Target: SnoaL-like domain-containing protein, a bacterial protein whose sequence here may be one domain of it: MRFACPISAGRFLESYGAPGLDSPRKNVVRRYIDGFNRLDEAQVKSCLSESMRWTLFGHFQITGKSKQHKQINGLPDCEGPPRITIRHLVEEGETIMAELFCELDRKDGSVMRLAMAEVYIFEDDLIAERRAFATPLVENAFR

Starting binder, a 63-residue minibinder: MILDDDGYFMIAAFAIEEEEEKDGKNYPLFMAILYSRKTKKAVLAYAIYDKEKGEISFYKDKK

Backbone model:
């Protein structure tokens, strides 16, 4: 007679959530955000598929091949890179949802703060879609 | 997404509940955080997107 699966099988499951054993896709999101915090364009691009699609609902949906035109002369620099904190990453299949917080120092001494949520859809280990949601925080409420 | 024509790279964008007029049309306004390849610094700008032309226009101030 074979042994039935031991009741201690639940003990094996206790180690599944160990820190530092995150999925490859969560690590891609971490590298992506780190690239923004370093203003490292090559690092940011290394996380994206060639045809990555970026959606800001109600405003735009653009691809890496979309024609871009701008009138940017005279835009003032900020006082430094953004400071983006990853609060949570949740993965379901090829989708990662990220809760983010962003601070950006302006030249006038004020700080822009954003509560952000972004949805990343992966193809293999590259971000193929970025769906962005953010709200500016008036008076730094709800930090 | 990448804005390569003038040496800027758009990092982030978020909606504002306002509109901006361009060429007789009203567009929903958003803000963009850009990376300037020239200065190696972040830039914050107001922006609109014209989907018919596939063009983003950036402004330093609201109008």
């Amino acid at each position: 007679m074979r042994f039935a699966c031991p009741i201690s099988a639940g003990r094996f499951l206790e180690s599944y959530g160990a820190p530092g054993l995150d999925s490859p896709r969560k690590n891609v999101v971490r590298r992506y955000i780190d690239g923004f915090n370093r203003l490292d364009e090559a690092q940011v691009k290394s996380c994206l598929s060639e045809s990555m699609r970026w959606t800001l609902f109600g405003h735009f949906q653009i691809t890496g091949k979309s024609k871009q035109h701008k009138q940017i002369n005279g835009l003032p620099d900020c006082e430094g890179p953004p400071r983006i904190t990853i609060r949570h990453l949740v993965e379901e299949g090829e989708t990662i949802m990220a809760e983010l917080f962003c601070e950006l120092d302006r030249k006038d001494g004020s700080v822009m703060r954003l509560a952000m949520a972004e949805v990343y859809i992966f193809e293999d280990d590259l971000i193929a879609e970025r769906r962005a949601f953010a709200t500016p925080l008036v008076e730094n409420a709800f930090r | 997404m990448i804005l390569d024509d003038d040496g800027y790279f758009m990092i982030a964008a978020f909606a504002i509940e306002e509109e901006e007029e361009k060429d007789g049309k009203n567009y929903p306004l958003f803000m963009a955080i850009l990376y300037s390849r020239k200065t190696k610094k972040a830039v914050l700008a107001y922006a609109i997107y014209d989907k018919e032309k596939g063009e983003i226009s950036f402004y330093k101030d609201k109008k």

Nothing here has been tested at the bench: the structures, and every statement about binding, are model predictions.

### Mutant 1: positions 2 and 9

Against the reference, here the starting binder, swapping isoleucine 2 to proline and phenylalanine 9 to methionine likely wins on binding, by a plain predicted margin. Ile2, in the N-terminal loop, packs on target Lys45; Pro2 packs on target Thr63 instead. Phe9, on the first strand, lies against target Glu41 and Val44, and Met9 keeps both while adding target Phe36. Methionine's nonpolar side chain probably suits Phe36 and Val44, but the swaps come together and their shares cannot be separated. Both are carried forward.

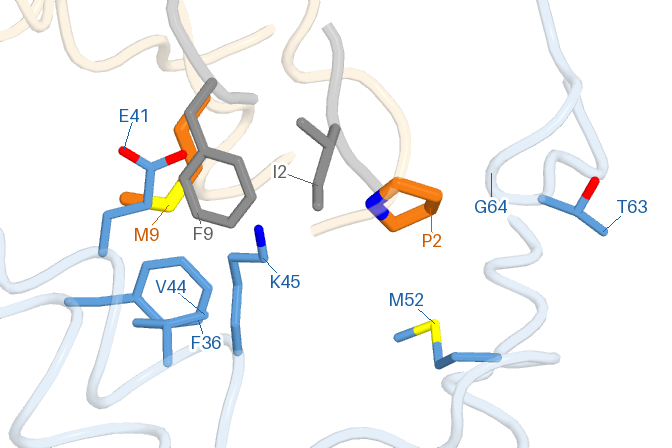
Close-up of isoleucine 2 to proline and phenylalanine 9 to methionine, with the old side chains gray, the new ones orange and target residues, including Phe36, Glu41, Val44 and Thr63, blue. Here and below, any dashes link polar atoms that lie close in one sampled model; the text follows the consensus of the predictions, so the two can differ.

### Mutant 2: position 42

Swapping alanine 42 to valine is predicted to render the binder plainly more potent at binding the target than the reference. Residue 42 sits on the fifth strand, where its backbone pairs with that of target Cys78. The pairing survives, and the valine side chain now also packs on target Leu39, Cys78 and Leu104. The larger nonpolar side chain probably accounts for the gain, even though binder Phe58 loses its backbone hydrogen bond with target His69. Val42 joins the reference.

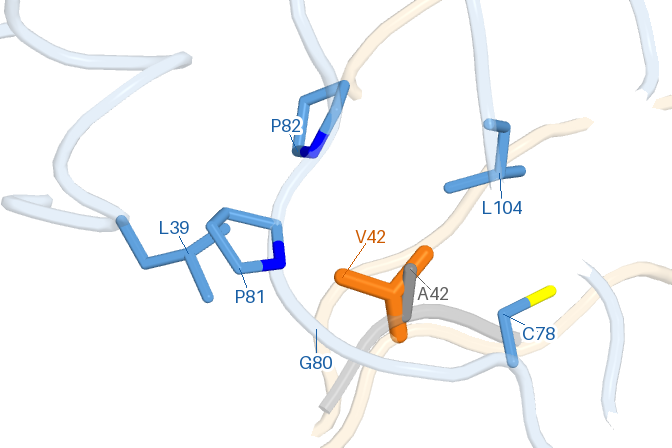
Close-up of alanine 42 to valine, with target residues Leu39, Cys78 and Leu104 among those drawn.

### Mutant 3: positions 5, 45 and 49

When aspartate 5 becomes valine, alanine 45 asparagine and tyrosine 49 arginine, the complex with the target is predicted to be far weaker. Tyr49, on the fifth strand, packs on target His59, Phe60 and Ile62, and its side chain hydrogen-bonds to the backbone of target Gln61. Arg49 holds no steady contact. Positions 5 and 45 make at most slight contacts before and after. Losing an aromatic side chain beside Phe60 and Ile62 may explain much of the drop, though no mutant tests it alone. The reference stands.

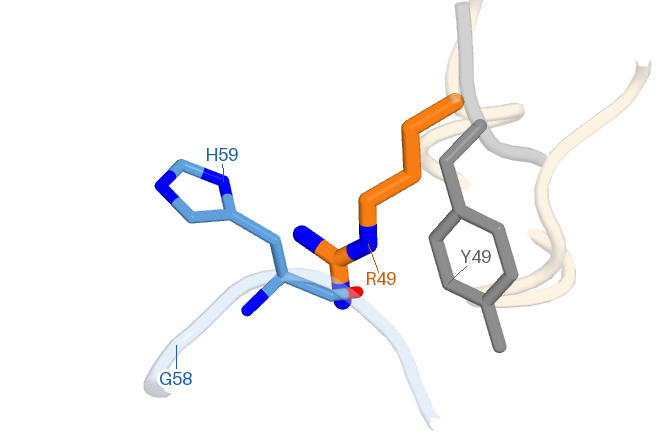
Close-up of tyrosine 49 to arginine, the old binder laid onto the new pose, with target residues Gly58 and His59.

### Mutant 4: position 37

Against the reference, the swap of arginine 37 to leucine likely loses on binding, by a plain predicted margin. Arg37 lies in a loop, where it packs on target Glu41 and forms a salt bridge with it. Leu37 still packs on Glu41 but carries no charge to pair with the acid, which probably explains the loss. The reference keeps Arg37.

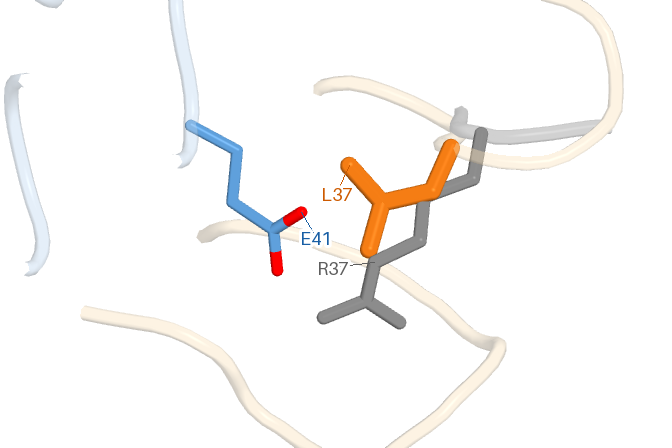
Close-up of arginine 37 to leucine beside target Glu41.

### Mutant 5: positions 28, 37 and 54

Swapping proline 28 to methionine, arginine 37 to tyrosine and glycine 54 to leucine is predicted to render the binder plainly less potent at binding the target than the reference. Met28 packs on target His59, just as Pro28 does. Tyr37 still packs on target Glu41, but without the salt bridge. On the sixth strand, Gly54 pairs backbone to backbone with target Lys67, whereas Leu54 has no steady contact. The missing charge at 37 and the lost pairing at 54 may both contribute; the mutant cannot apportion blame. None of the three is kept.

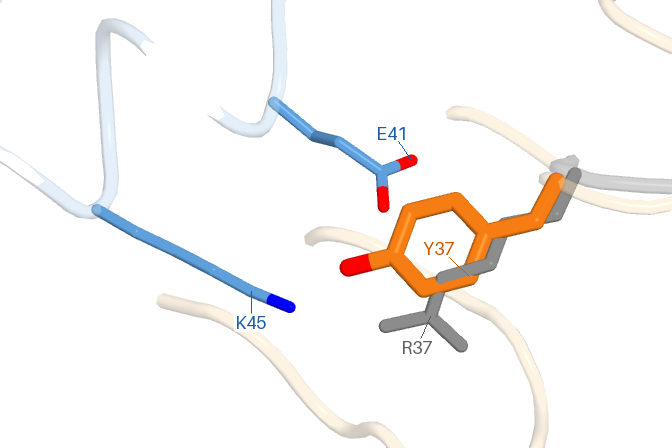
Close-up of arginine 37 to tyrosine, with target residues Glu41 and Lys45.

### Mutant 6: position 37

When arginine 37 becomes valine, the complex with the target is predicted to be plainly weaker. As before, the side chain still packs on target Glu41 but the salt bridge disappears. The binder also shifts in its modelled pose, and Met1 gives up target Trp54, Ile62 and Thr63. The lost charge pairing is again a probable cause, with the shift perhaps adding to it. Arg37 stays in the reference.

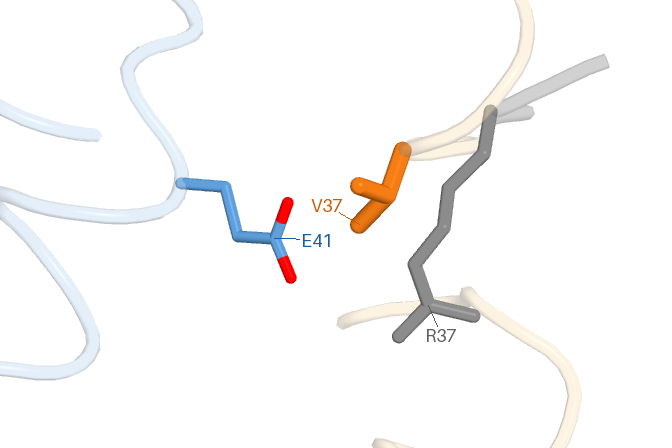
Close-up of arginine 37 to valine beside target Glu41.

### Mutant 7: positions 9, 11 and 30

Against the reference, swapping methionine 9 to arginine, isoleucine 11 to lysine and phenylalanine 30 to tyrosine likely loses on binding, by a large predicted margin. In the reference, Met9 packs on target Phe36, Glu41 and Val44; Ile11 packs on target Phe36 and Pro82; and Phe30, on the fourth strand, packs on target Leu56, His59 and Phe60. The model cannot place the mutant reliably, so there are no new contacts to compare. Two positive charges on a largely nonpolar surface are a plausible cause. The reference is unchanged.

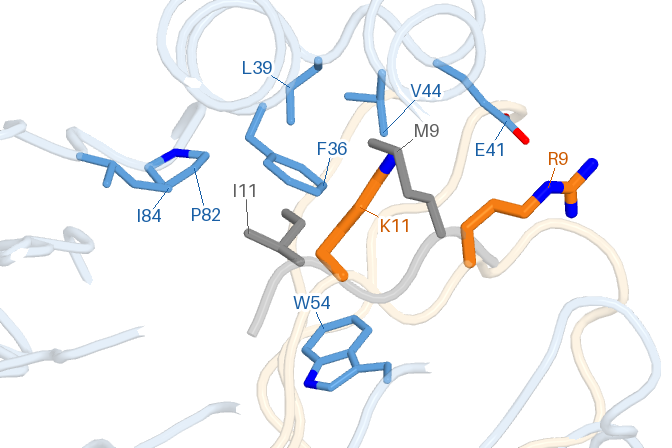
Close-up of methionine 9 to arginine and isoleucine 11 to lysine, the mutant laid onto the earlier design's pose, with target residues including Phe36, Glu41, Val44 and Pro82.

### Mutant 8: positions 1 and 35

Swapping methionine 1 to histidine and tyrosine 35 to leucine is predicted to render the binder plainly less potent at binding the target than the reference. Met1, at the start of the N-terminal loop, packs on target Met52, Trp54, Ile62 and Thr63; His1 moves to target Lys45 and Leu48. On the fourth strand, both Tyr35 and Leu35 pack on target Leu39. Trading a nonpolar side chain for a more polar one at position 1 may be what costs binding, but the two swaps are not separated. Neither is kept.

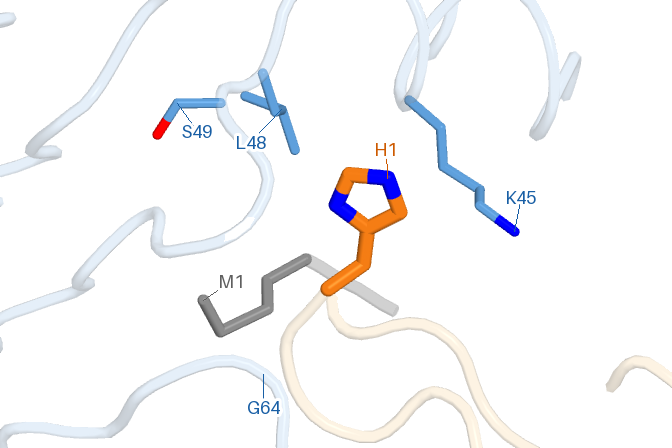
Close-up of methionine 1 to histidine, the old binder laid onto the new pose, with target residues including Lys45 and Leu48.

### Mutant 9: position 14

When phenylalanine 14 becomes tyrosine, the complex with the target is predicted to be about the same. Phe14, on the first strand, packs on target Met112, Leu114, Ala134 and Pro136. Tyr14 keeps all but Met112. The aromatic ring is common to both residues, which may be why the added hydroxyl matters little. With no predicted gain, the reference keeps Phe14.

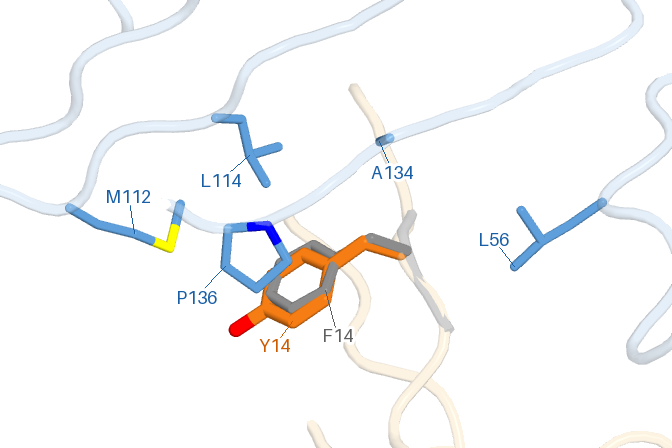
Close-up of phenylalanine 14 to tyrosine, with target residues including Met112, Leu114, Ala134 and Pro136.

### Mutant 10: positions 8 and 58

Against the reference, swapping tyrosine 8 to lysine and phenylalanine 58 to glutamate likely loses on binding, by a large predicted margin. Tyr8, on the first strand, packs on target Gln68; Phe58, on the sixth, packs on target Gln68 and Ile72. The mutant's pose is too uncertain to read contacts from. Replacing two aromatic side chains with charged ones may be the reason, though which matters more is unknown. The reference stays as it is.

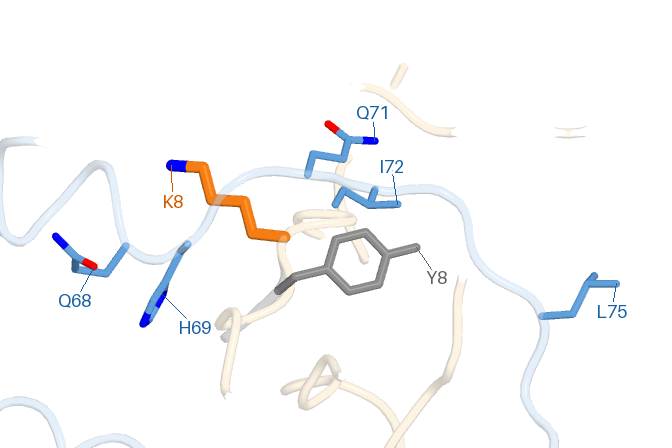
Close-up of tyrosine 8 to lysine, with target residues including Gln68 and Ile72.

### Mutant 11: position 8

Swapping tyrosine 8 to histidine is predicted to leave the binder about as potent at binding the target as the reference. Tyr8 packs on target Gln68, while His8 packs on target Ile72 instead. One modest contact replaces another, and both side chains are aromatic, which may explain the small effect. Tyr8 is retained.

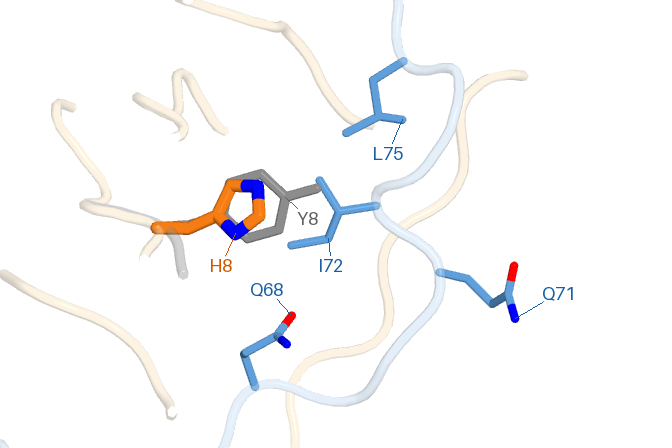
Close-up of tyrosine 8 to histidine, with target residues including Gln68 and Ile72.

### Mutant 12: positions 6 and 10

When aspartate 6 becomes serine and methionine 10 arginine, the complex with the target is predicted to be far weaker. Asp6, in the N-terminal loop, hydrogen-bonds to the backbone of target Gln68, and Ser6 still hydrogen-bonds to that residue. Met10, on the first strand, packs on target Trp54 and Phe60; Arg10 packs on Trp54 and Ile62. A positive charge among these nonpolar side chains is a likely problem, but the mutant does not isolate it. The reference keeps Asp6 and Met10.

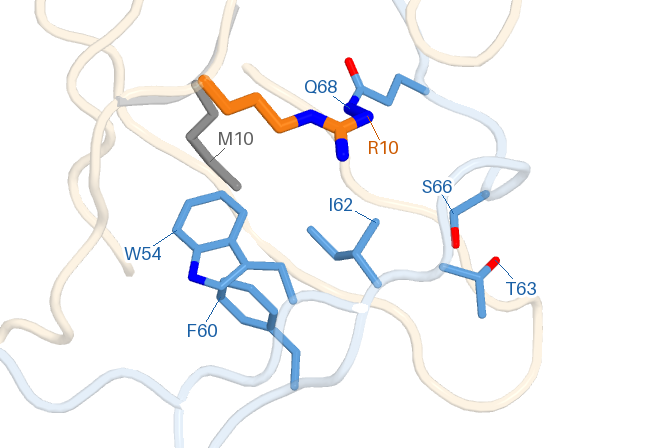
Close-up of methionine 10 to arginine, with target residues including Trp54, Phe60 and Ile62.

### Mutant 13: position 4

Against the reference, the swap of aspartate 4 to serine likely ties on binding, as predicted. Asp4, in the N-terminal loop, makes only slight contact with target Gly64, Lys65 and Ser66, and Ser4 grazes Gly64 alone. With so little contact at stake, a small effect is unsurprising. Asp4 remains.

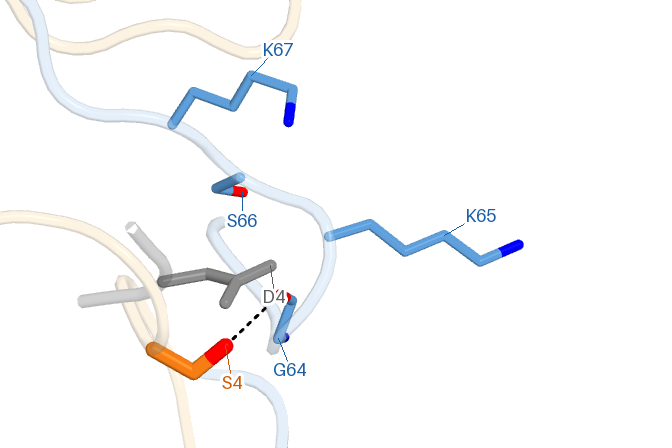
Close-up of aspartate 4 to serine, with target residues Gly64, Lys65, Ser66 and Lys67.

### Mutant 14: positions 4 and 45

Swapping aspartate 4 to valine and alanine 45 to phenylalanine is predicted to render the binder far less potent at binding the target than the reference. Val4 packs on target Glu41 and Lys45, and Phe45, on the fifth strand, packs on target Ile72, where Ala45 only grazes target Leu75. Met1 loses target Met52, Ile62 and Thr63 but gains Leu48. These contacts do not explain so large a drop. The reference is unchanged.

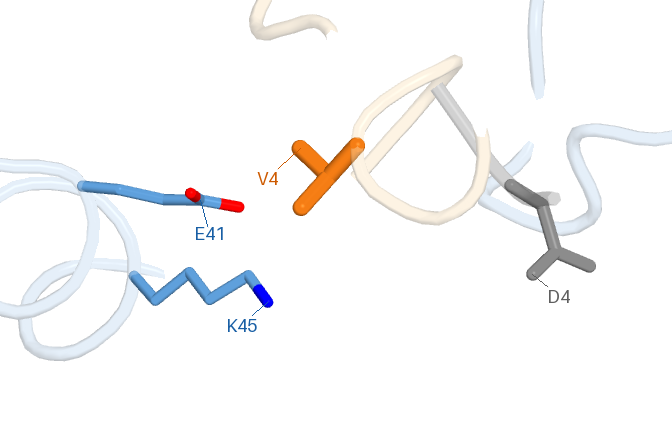
Close-up of aspartate 4 to valine, the old binder laid onto the new pose, with target residues Glu41 and Lys45.

### Mutant 15: positions 12, 54 and 59

When alanine 12 becomes glutamate, glycine 54 aspartate and tyrosine 59 methionine, the complex with the target is predicted to be plainly tighter. Ala12, on the first strand, makes only slight contacts; Glu12 packs on target Met116 and forms a salt bridge with target Arg130, despite sitting near the like charge of target Glu118. Asp54 keeps the backbone pairing with target Lys67 and adds a hydrogen bond to target Ser66. Position 59 has only slight contacts either way. The new polar and charged contacts probably help, but the credit is shared. All three swaps enter the reference.

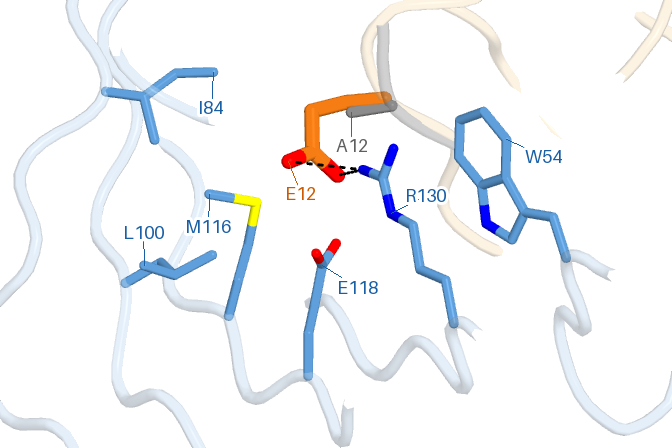
Close-up of alanine 12 to glutamate, with target residues including Met116, Glu118 and Arg130.

### Mutant 16: positions 10 and 42

Against the reference, swapping methionine 10 to alanine and valine 42 to alanine likely loses on binding, by a plain predicted margin. Ala10 keeps target Trp54 but loses Phe60. Val42 packs on target Leu39, Cys78 and Gly80, while Ala42 makes only slight contacts. Two smaller side chains probably leave less nonpolar contact, though their effects are not separated. Met10 and Val42 stay.

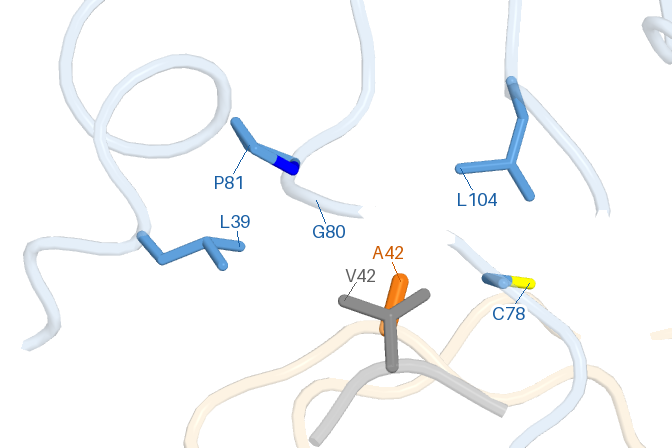
Close-up of valine 42 to alanine, with target residues including Leu39, Cys78 and Gly80.

### Overall best

Mutant 15 is the overall best, predicted to bind far better than the starting binder. It carries Pro2, Met9, Glu12, Val42, Asp54 and Met59.

Final binder: MPLDDDGYMMIEAFAIEEEEEKDGKNYPLFMAILYSRKTKKVVLAYAIYDKEKDEISFMKDKK

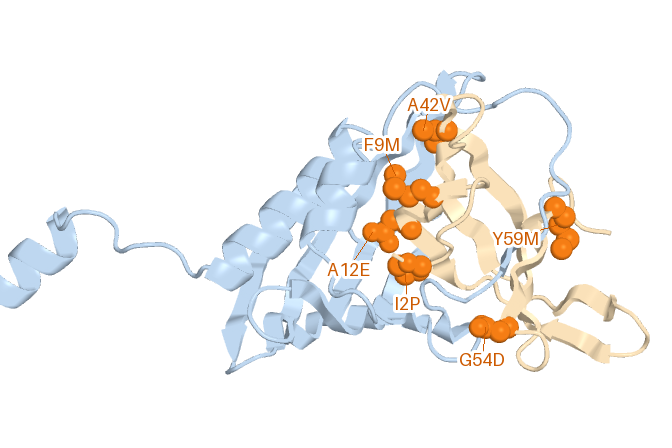
The whole final complex, target pale blue and binder pale orange, with side chains that differ from the start as orange spheres.

### What this target wants from a binder

The predictions favor a nonpolar first strand. Met9, Met10 and Ile11 face target Phe36, Val44, Trp54 and Phe60, and every mutant placing a positive charge there fares far worse, always alongside another swap. Position 14 accepts phenylalanine or tyrosine against target Leu114 and Pro136.

Position 37 gives the clearest lesson: keep arginine to pair with target Glu41. Leucine and valine each lose on their own, and tyrosine loses in company. Position 42 favors valine over alanine near target Leu39 and Cys78; the gain is seen alone, and the reverse swap loses alongside another.

Elsewhere the evidence is softer. Tyrosine at 49 and phenylalanine at 58 look worth keeping, since charged replacements appear only in much weaker combinations. Position 8 tolerates tyrosine or histidine, and position 4 aspartate or serine. Glutamate at 12, facing target Arg130, and aspartate at 54, near target Ser66, arrive in a winning combination, so their separate worth is unproven. The predictions advise against charge on the nonpolar strand faces, loss of the positive charge at 37, and shrinking the side chains at 10 and 42 together.